# Nanobody mutants against a RelE/ParE family toxin

The target is a type II toxin-antitoxin system RelE/ParE family toxin from Cytophagia.

Target sequence: MNYKIELHPESVIDLEQAFEWYEFKKKGLGKALVLEFDKSLERIRLYPQHYQVIDFGLQAVLLKKFPYKVIFKLLDSKIVVLAIFHQKRNPKRLKRRL

Starting nanobody, numbered sequentially along the chain: QVQLVQSGGGLVQAGGSLRLSCAASVRGRVVLLFGWYRQAPGKQRELVADISDGGTTNYADSGKGRFTISRDNAKNTVYLQMNRLKPEDTAVYYCHALVIGRGGQEAWGQGTQVTVSS

In silico complex, binder last:
């Protein structure tokens, strides 16, 4: 399957906020987070049905080395990244991004 | 696969201005962060400014108040407007991009020389 990756505009904002927070903590950490996020997108694209199903028919994967989840929706020909949340954050209201 | 093509630069007298441009070939991907770095002879490469996809800017102290970073997301192009240039701004300037989506990656431009004469 050759899935196209789409990033919901709000998920880009999520990633920007996480990036800025880690760069403020230590230069280079935000860049490392974004690179790990990109590696997770490649894994999701290759094996999208492998990942945990959560509420609303969405799927999630925890980033390596960072306490953030990538939350996505698998469609016939594409994967839509809906959110990038800290793992402690309970995304009860992701429905507004569907 | 991401290619950054820089333009602008050159020789300018102190007090003058230059505008650097850098276009990214990112077809269907998002450039989360564009940055400009510079490296003077005998020194390490240092950040000058960066700008996020949402437009949040960050400036190094050396150019704060004189340099303005901006981006055109439709063209995937980043700009650095450099005003009131000083001889100590002389360096090779590098465009940098952090690209996400469809196997994104970190990319660097080829570098452009900026020389500020007194």
């Amino acid at each position: 399957m050759n899935y196209k990756i789409e990033l919901h505009p709000e998920s880009v904002i999520d990633l920007e906020q996480a990036f800025e927070w880690y760069e403020f903590k230590k230069k280079g950490l935000g860049k490392a987070l974004v690179l790990e996020f990109d590696k997770s997108l490649e894994r999701i694209r290759l094996y999208p049905q492998h990942y945990q199903v959560i509420d609303f028919g969405l799927q999630a994967v925890l980033l390596k080395k960072f306490p953030y989840k990538v939350i996505f929706k698998l469609l016939d020909s594409k994967i839509v990244v809906l959110a990038i949340f800290h793992q402690k954050r309970n995304p009860k209201r992701l429905k507004r991004r569907l | 696969q991401v290619q950054l093509v820089q333009s602008g630069g050159g020789l300018v007298q102190a007090g003058g201005s230059l505008r650097l441009s850098c276009a990214a070939s990112v077809r269907g991907r998002v450039v989360l962060l564009f940055g400009w770095y510079r490296q003077a002879p005998g020194k390490q490469r240092e950040l000058v400014a960066d700008i996020s996809d949402g437009g949040t800017t960050n400036y190094a102290d050396s150019g704060k108040g004189r340099f303005t970073i901006s981006r055109d997301n439709a063209k995937n192009t980043v700009y650095l407007q450099m005003n009131r240039l000083k001889p100590e701004d002389t360096a090779v300037y590098y465009c940098h991009a952090l690209v996400i989506g469809r196997g994104g990656q970190e990319a660097w431009g080829q570098g452009t020389q900026v020389t500020v004469s007194s």

All structures and binding effects here are computed; none are measured.

## 1. G54D/L98P/G101T

Mutant G54D/L98P/G101T is classified as affinity-reducing in the prediction. Neither the starting nanobody nor this CDR2/CDR3 mutant docks convincingly, so contacts cannot explain the difference.

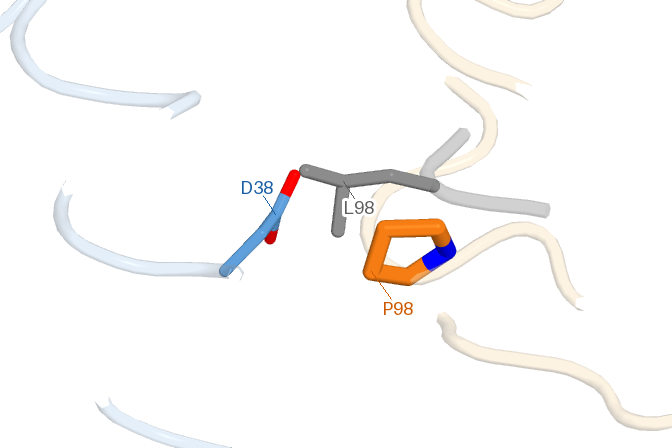
L98P near target D38, with the old binder laid onto the new pose; old side chains are gray, new ones orange and target residues blue. These views use one predicted model apiece and draw its polar contacts as dashes; the description keeps to bonds found in a majority of the models.

## 2. L32I/L33E/S52T

L32I/L33E/S52T is flagged as probably tighter than the parent sequence in the prediction. A defined pose appears. In CDR1, I32 rests against target L15, E16 and F19, while E33 meets F19 but lies near the like-charged target E23. In CDR2, T52 contacts target F19 and hydrogen-bonds to E20. All three surround the aromatic ring, a plausible anchor, and all carry forward.

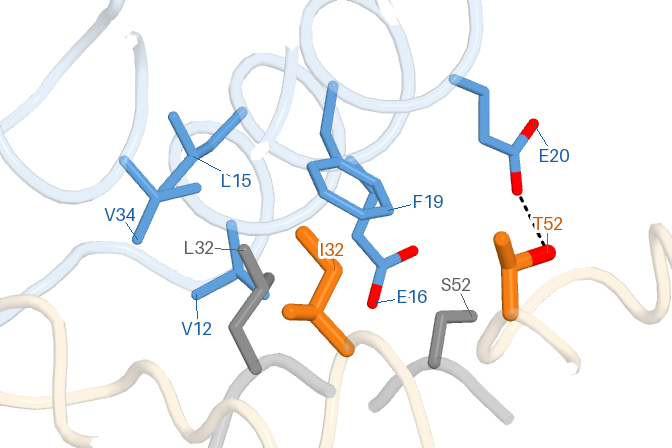
L32I and S52T with target V12, L15, E16, F19, E20 and V34.

## 3. D50I/R102A/G103S

The sequence containing D50I/R102A/G103S is predicted to bind far more loosely. No reliable pose remains. In the parent, CDR2's D50 forms a salt bridge with target K27, which isoleucine cannot do, while CDR3's R102 and G103 only graze the target. The lost bridge is a reasonable suspect, though it is not isolated.

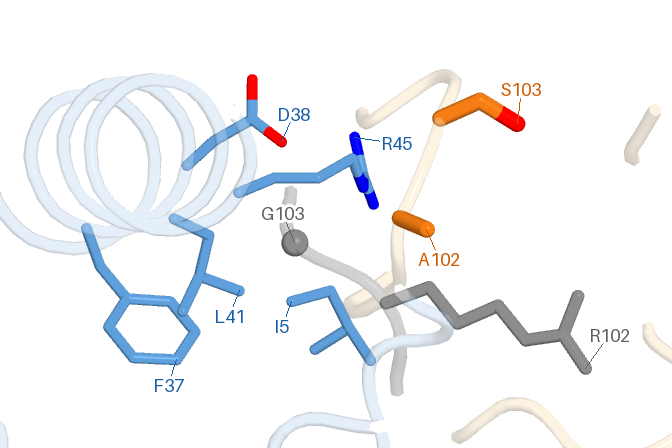
R102A and G103S laid onto the earlier pose, with target I5, F37, D38, L41 and R45.

## 4. I32L/L98I/R102E

The predicted effect of I32L/L98I/R102E on binding is favorable. L32 keeps target E16 and F19 but gives up L15. In CDR3, I98 meets target F19, K31 and V34 just as leucine does, and E102 only brushes target I5 and L41. These similar contacts do not explain the gain. This becomes the parent sequence.

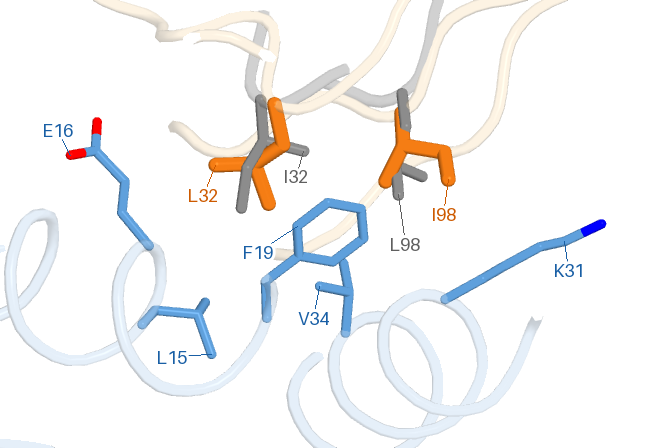
I32L and L98I with target L15, E16, F19, K31 and V34.

## 5. I100L/G101M/E102Y

I100L/G101M/E102Y is classified as strongly affinity-reducing in the model. The parent's I100 sits against hydrophobic target V12 and L15, with G101 and E102 making only light contact. The mutant has no dependable pose, perhaps because this stretch of CDR3 cannot accommodate the altered shape and added bulk.

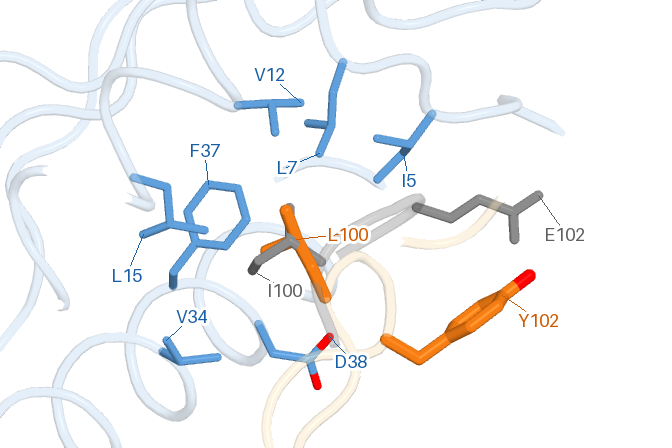
I100L and E102Y with target I5, L7, V12, L15, V34, F37 and D38.

## 6. E102R

E102R is flagged as probably much looser than the parent sequence in the prediction. This single change leaves the docking uncertain, although E102 hardly reaches target I5 and L41. Contacts do not explain it. Mutant 2 docks with R102, so the preference for glutamate may depend on the surrounding sequence.

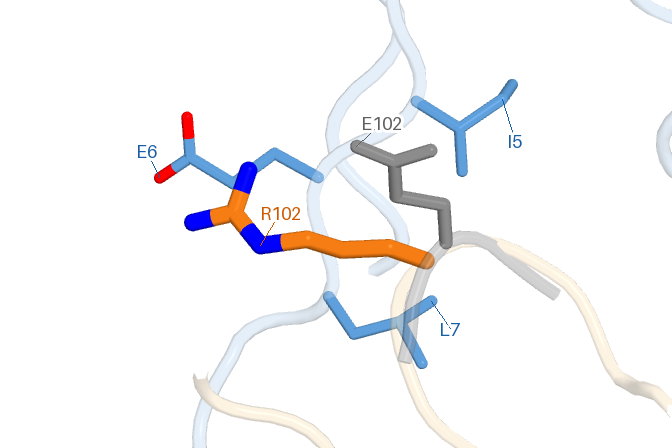
E102R laid onto the earlier pose, with target I5, E6 and L7.

## 7. G101R/E102L/G103S

The sequence containing G101R/E102L/G103S is expected to bind far more loosely. The parent's residues here only skim the target, G103 near target F37, D38 and L41, yet the mutant finds no convincing placement. Losing two glycines may restrict the CDR3 turn, and losing E102 may also matter.

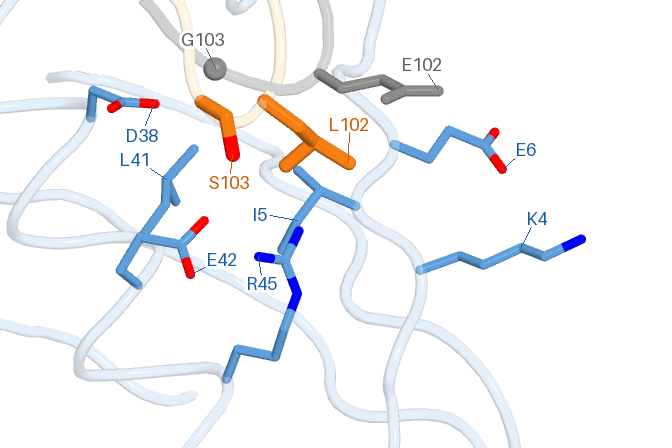
E102L and G103S laid onto the earlier pose, with target K4, I5, E6, D38, L41, E42 and R45.

## 8. L32H/N58M/I98P

The computed effect of L32H/N58M/I98P is strongly detrimental. The parent's L32 and I98 both cover target F19, while CDR2's N58 just reaches target K27. The pose becomes unreliable. Histidine is more polar than leucine and proline constrains the backbone, so either could disturb the packing around the ring.

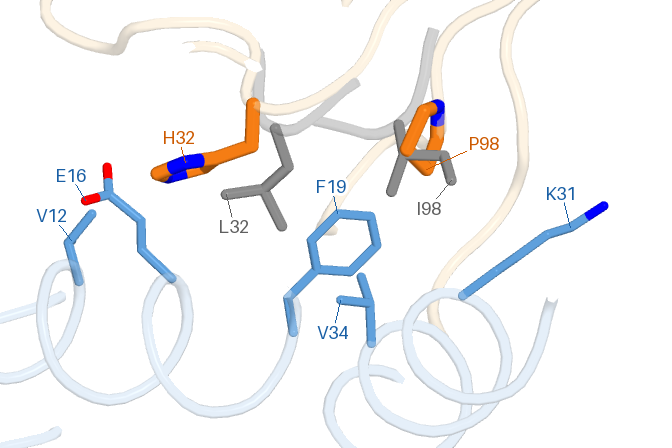
L32H and I98P laid onto the earlier pose, with target V12, E16, F19, K31 and V34.

## 9. E33I/D53G/E102R

E33I/D53G/E102R is classified as affinity-reducing in the prediction. I33 keeps target F19 but lacks the salt bridge that the parent's E33 makes with target K27. In CDR2, G53 replaces a like-charge approach to target E16 with a backbone hydrogen bond, and R102 grazes target E42.

The pose shifts: L32 leaves target F19 and gains L15 and V34, and D50 loses its K27 bridge too. Relieving repulsion apparently does not cover these losses, although E102R, harmful alone, confounds the comparison.

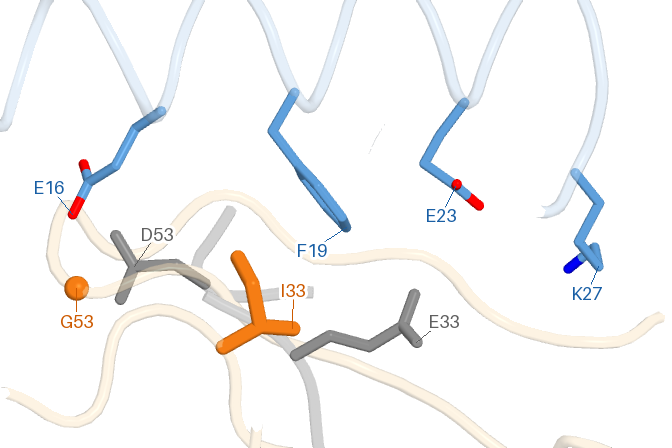
E33I and D53G with target E16, F19, E23 and K27.

## 10. L32Y/G103S

L32Y/G103S is flagged as probably indistinguishable from the parent sequence in predicted binding. Y32 contacts target F19 and E20 instead of E16 and F19, and S103 makes no lasting contact. In a shifted pose, E33 gains a bridge to target K31 and I100 reaches E16 and F19, while E33 leaves F19 and I98 leaves target V34. Gains and losses seem to cancel, and the parent stays.

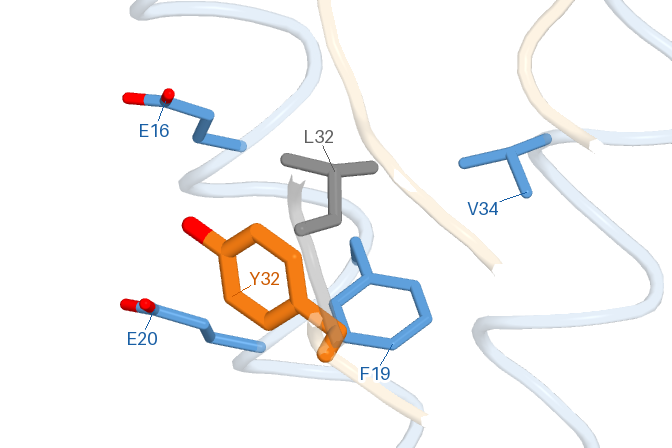
L32Y with target E16, F19, E20 and V34.

## 11. I98L/G104A

The sequence containing I98L/G104A is predicted to bind more tightly. L98 retains target F19, K31 and V34. In CDR3, A104 keeps glycine's backbone hydrogen bond to target D38 and adds packing against V34 and D38. L32 also gains V34, and T52 gains F19. The extra methyl group plausibly fills a small gap, though the leucine may contribute. Both changes carry forward.

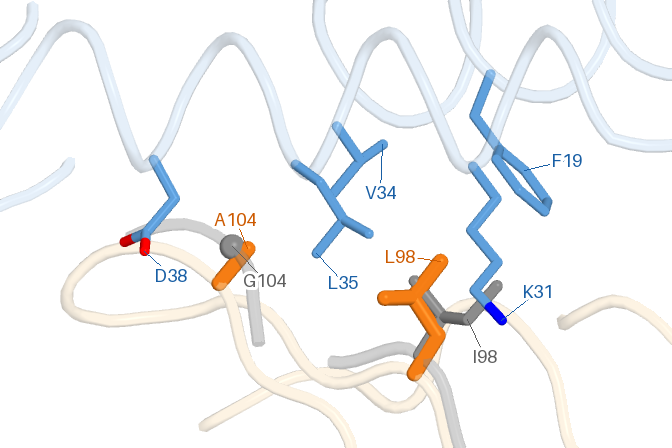
I98L and G104A with target F19, K31, V34, L35 and D38.

## 12. T56E/N58Q/L98W

The modelled effect of T56E/N58Q/L98W is strongly detrimental. No trustworthy pose survives. Tryptophan may be too large for L98's place among target F19, K31 and V34. In CDR2, E56 adds negative charge where threonine brushes target E20, and Q58 alters a residue lying against target K27, so the cause is unresolved.

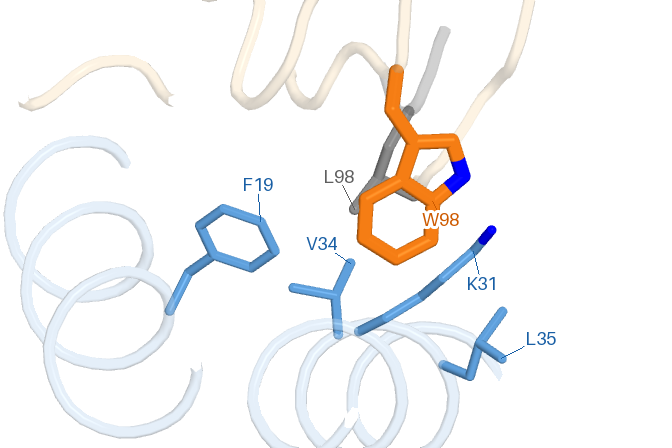
L98W with target F19, K31, V34 and L35.

## 13. E33L/T56K/H96N

E33L/T56K/H96N is classified as affinity-reducing in the model. L33 still meets target F19 and avoids the like charge of E23, but forfeits the K27 salt bridge. K56 finds no steady partner, CDR3's N96 grazes target K31 as histidine does, and T52 loses F19. As in mutant 9, the bridge may be worth more than the repulsion costs.

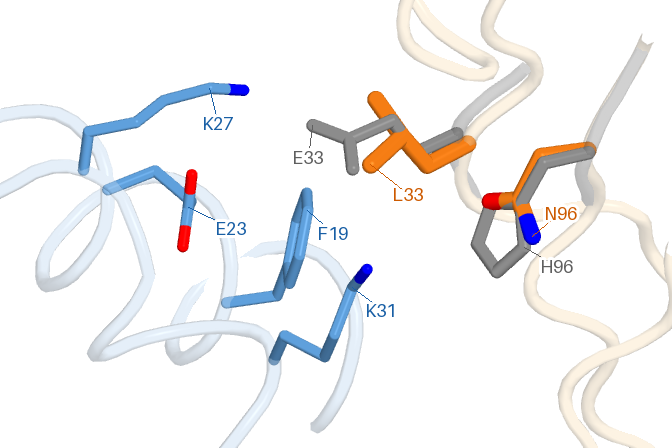
E33L and H96N with target F19, E23, K27 and K31.

## 14. D50N/G54A

D50N/G54A is flagged as probably much looser than the parent sequence in the prediction. Asparagine is about the size of aspartate but neutral, and N50 loses the target K27 bridge without finding another contact. A54 gains a backbone hydrogen bond to target E16. The missing charge is the likelier cause, although replacing glycine could also strain CDR2.

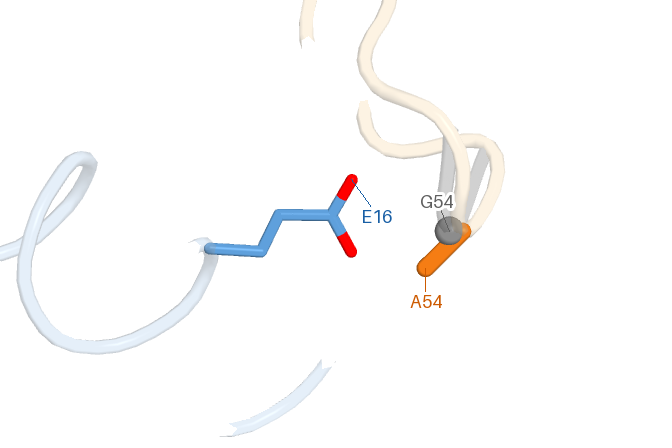
G54A near target E16, with the old binder laid onto the new pose.

## 15. T52H

The sequence containing T52H is predicted to bind more tightly. H52 preserves threonine's contacts with target F19 and E20, including the hydrogen bond to E20, and also reaches target E23. This change is isolated, and its benefit likely comes from a ring that covers more of the helix while still donating a hydrogen bond. It carries forward.

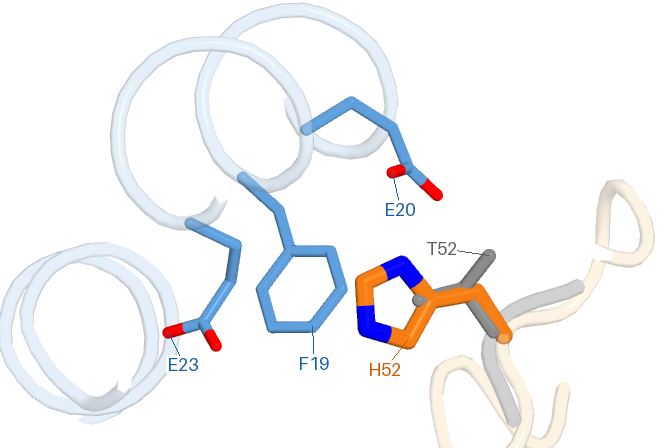
T52H with target F19, E20 and E23.

## 16. H52N/G103N

The predicted effect of H52N/G103N is strongly detrimental. N52 keeps the hydrogen bond to target E20 but loses F19 and E23. N103 only skims target D38, and A104 comes away from target V34. The hydrogen bond alone seems insufficient at position 52, though the CDR3 change may share responsibility.

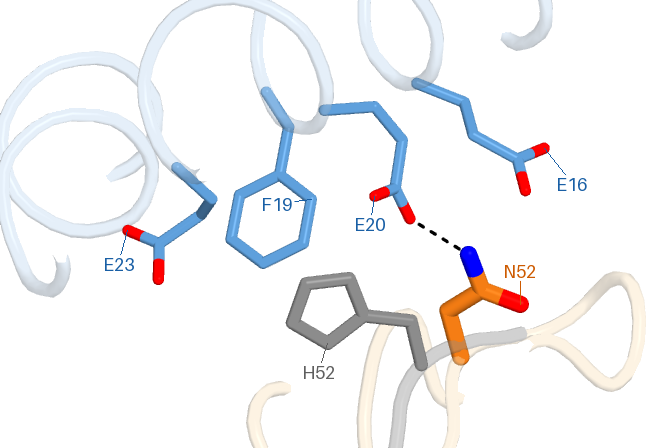
H52N with target E16, F19, E20 and E23.

## The resulting design

Mutant 15 is the best overall, with a confidently modelled interface and far better predicted binding than the start. Its net changes are L33E/S52H/R102E/G104A.

Final sequence: QVQLVQSGGGLVQAGGSLRLSCAASVRGRVVLEFGWYRQAPGKQRELVADIHDGGTTNYADSGKGRFTISRDNAKNTVYLQMNRLKPEDTAVYYCHALVIGEGAQEAWGQGTQVTVSS

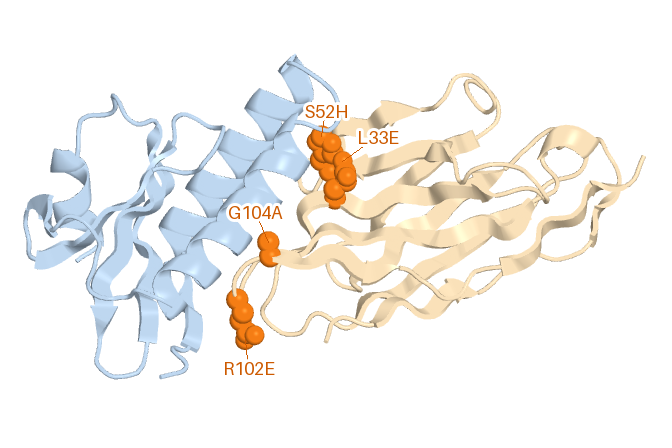
The whole final complex, with the target pale blue, the binder pale orange and side chains that differ from the start as orange spheres.

## What this target wants

The predictions favor a binder that surrounds target F19, here with L32, E33, H52 and L98. Medium-sized aliphatic side chains suit binder positions 32 and 98, and I100 covers target L15. Position 52 does best with histidine, which combines packing with a hydrogen bond to target E20. A small alanine at 104 fits against target V34 while its backbone bonds to D38.

The favored binder also offers acids to the target's lysines: E33 and D50 to K27, and E106 to K31. E102 is preferred over arginine where tested alone, despite little contact.

The changes to avoid are neutralizing binder position 33 or 50, putting proline or tryptophan at 98, and rebuilding positions 100 to 103 wholesale. Most of these warnings come from combined changes, so they are leads for single mutants to test.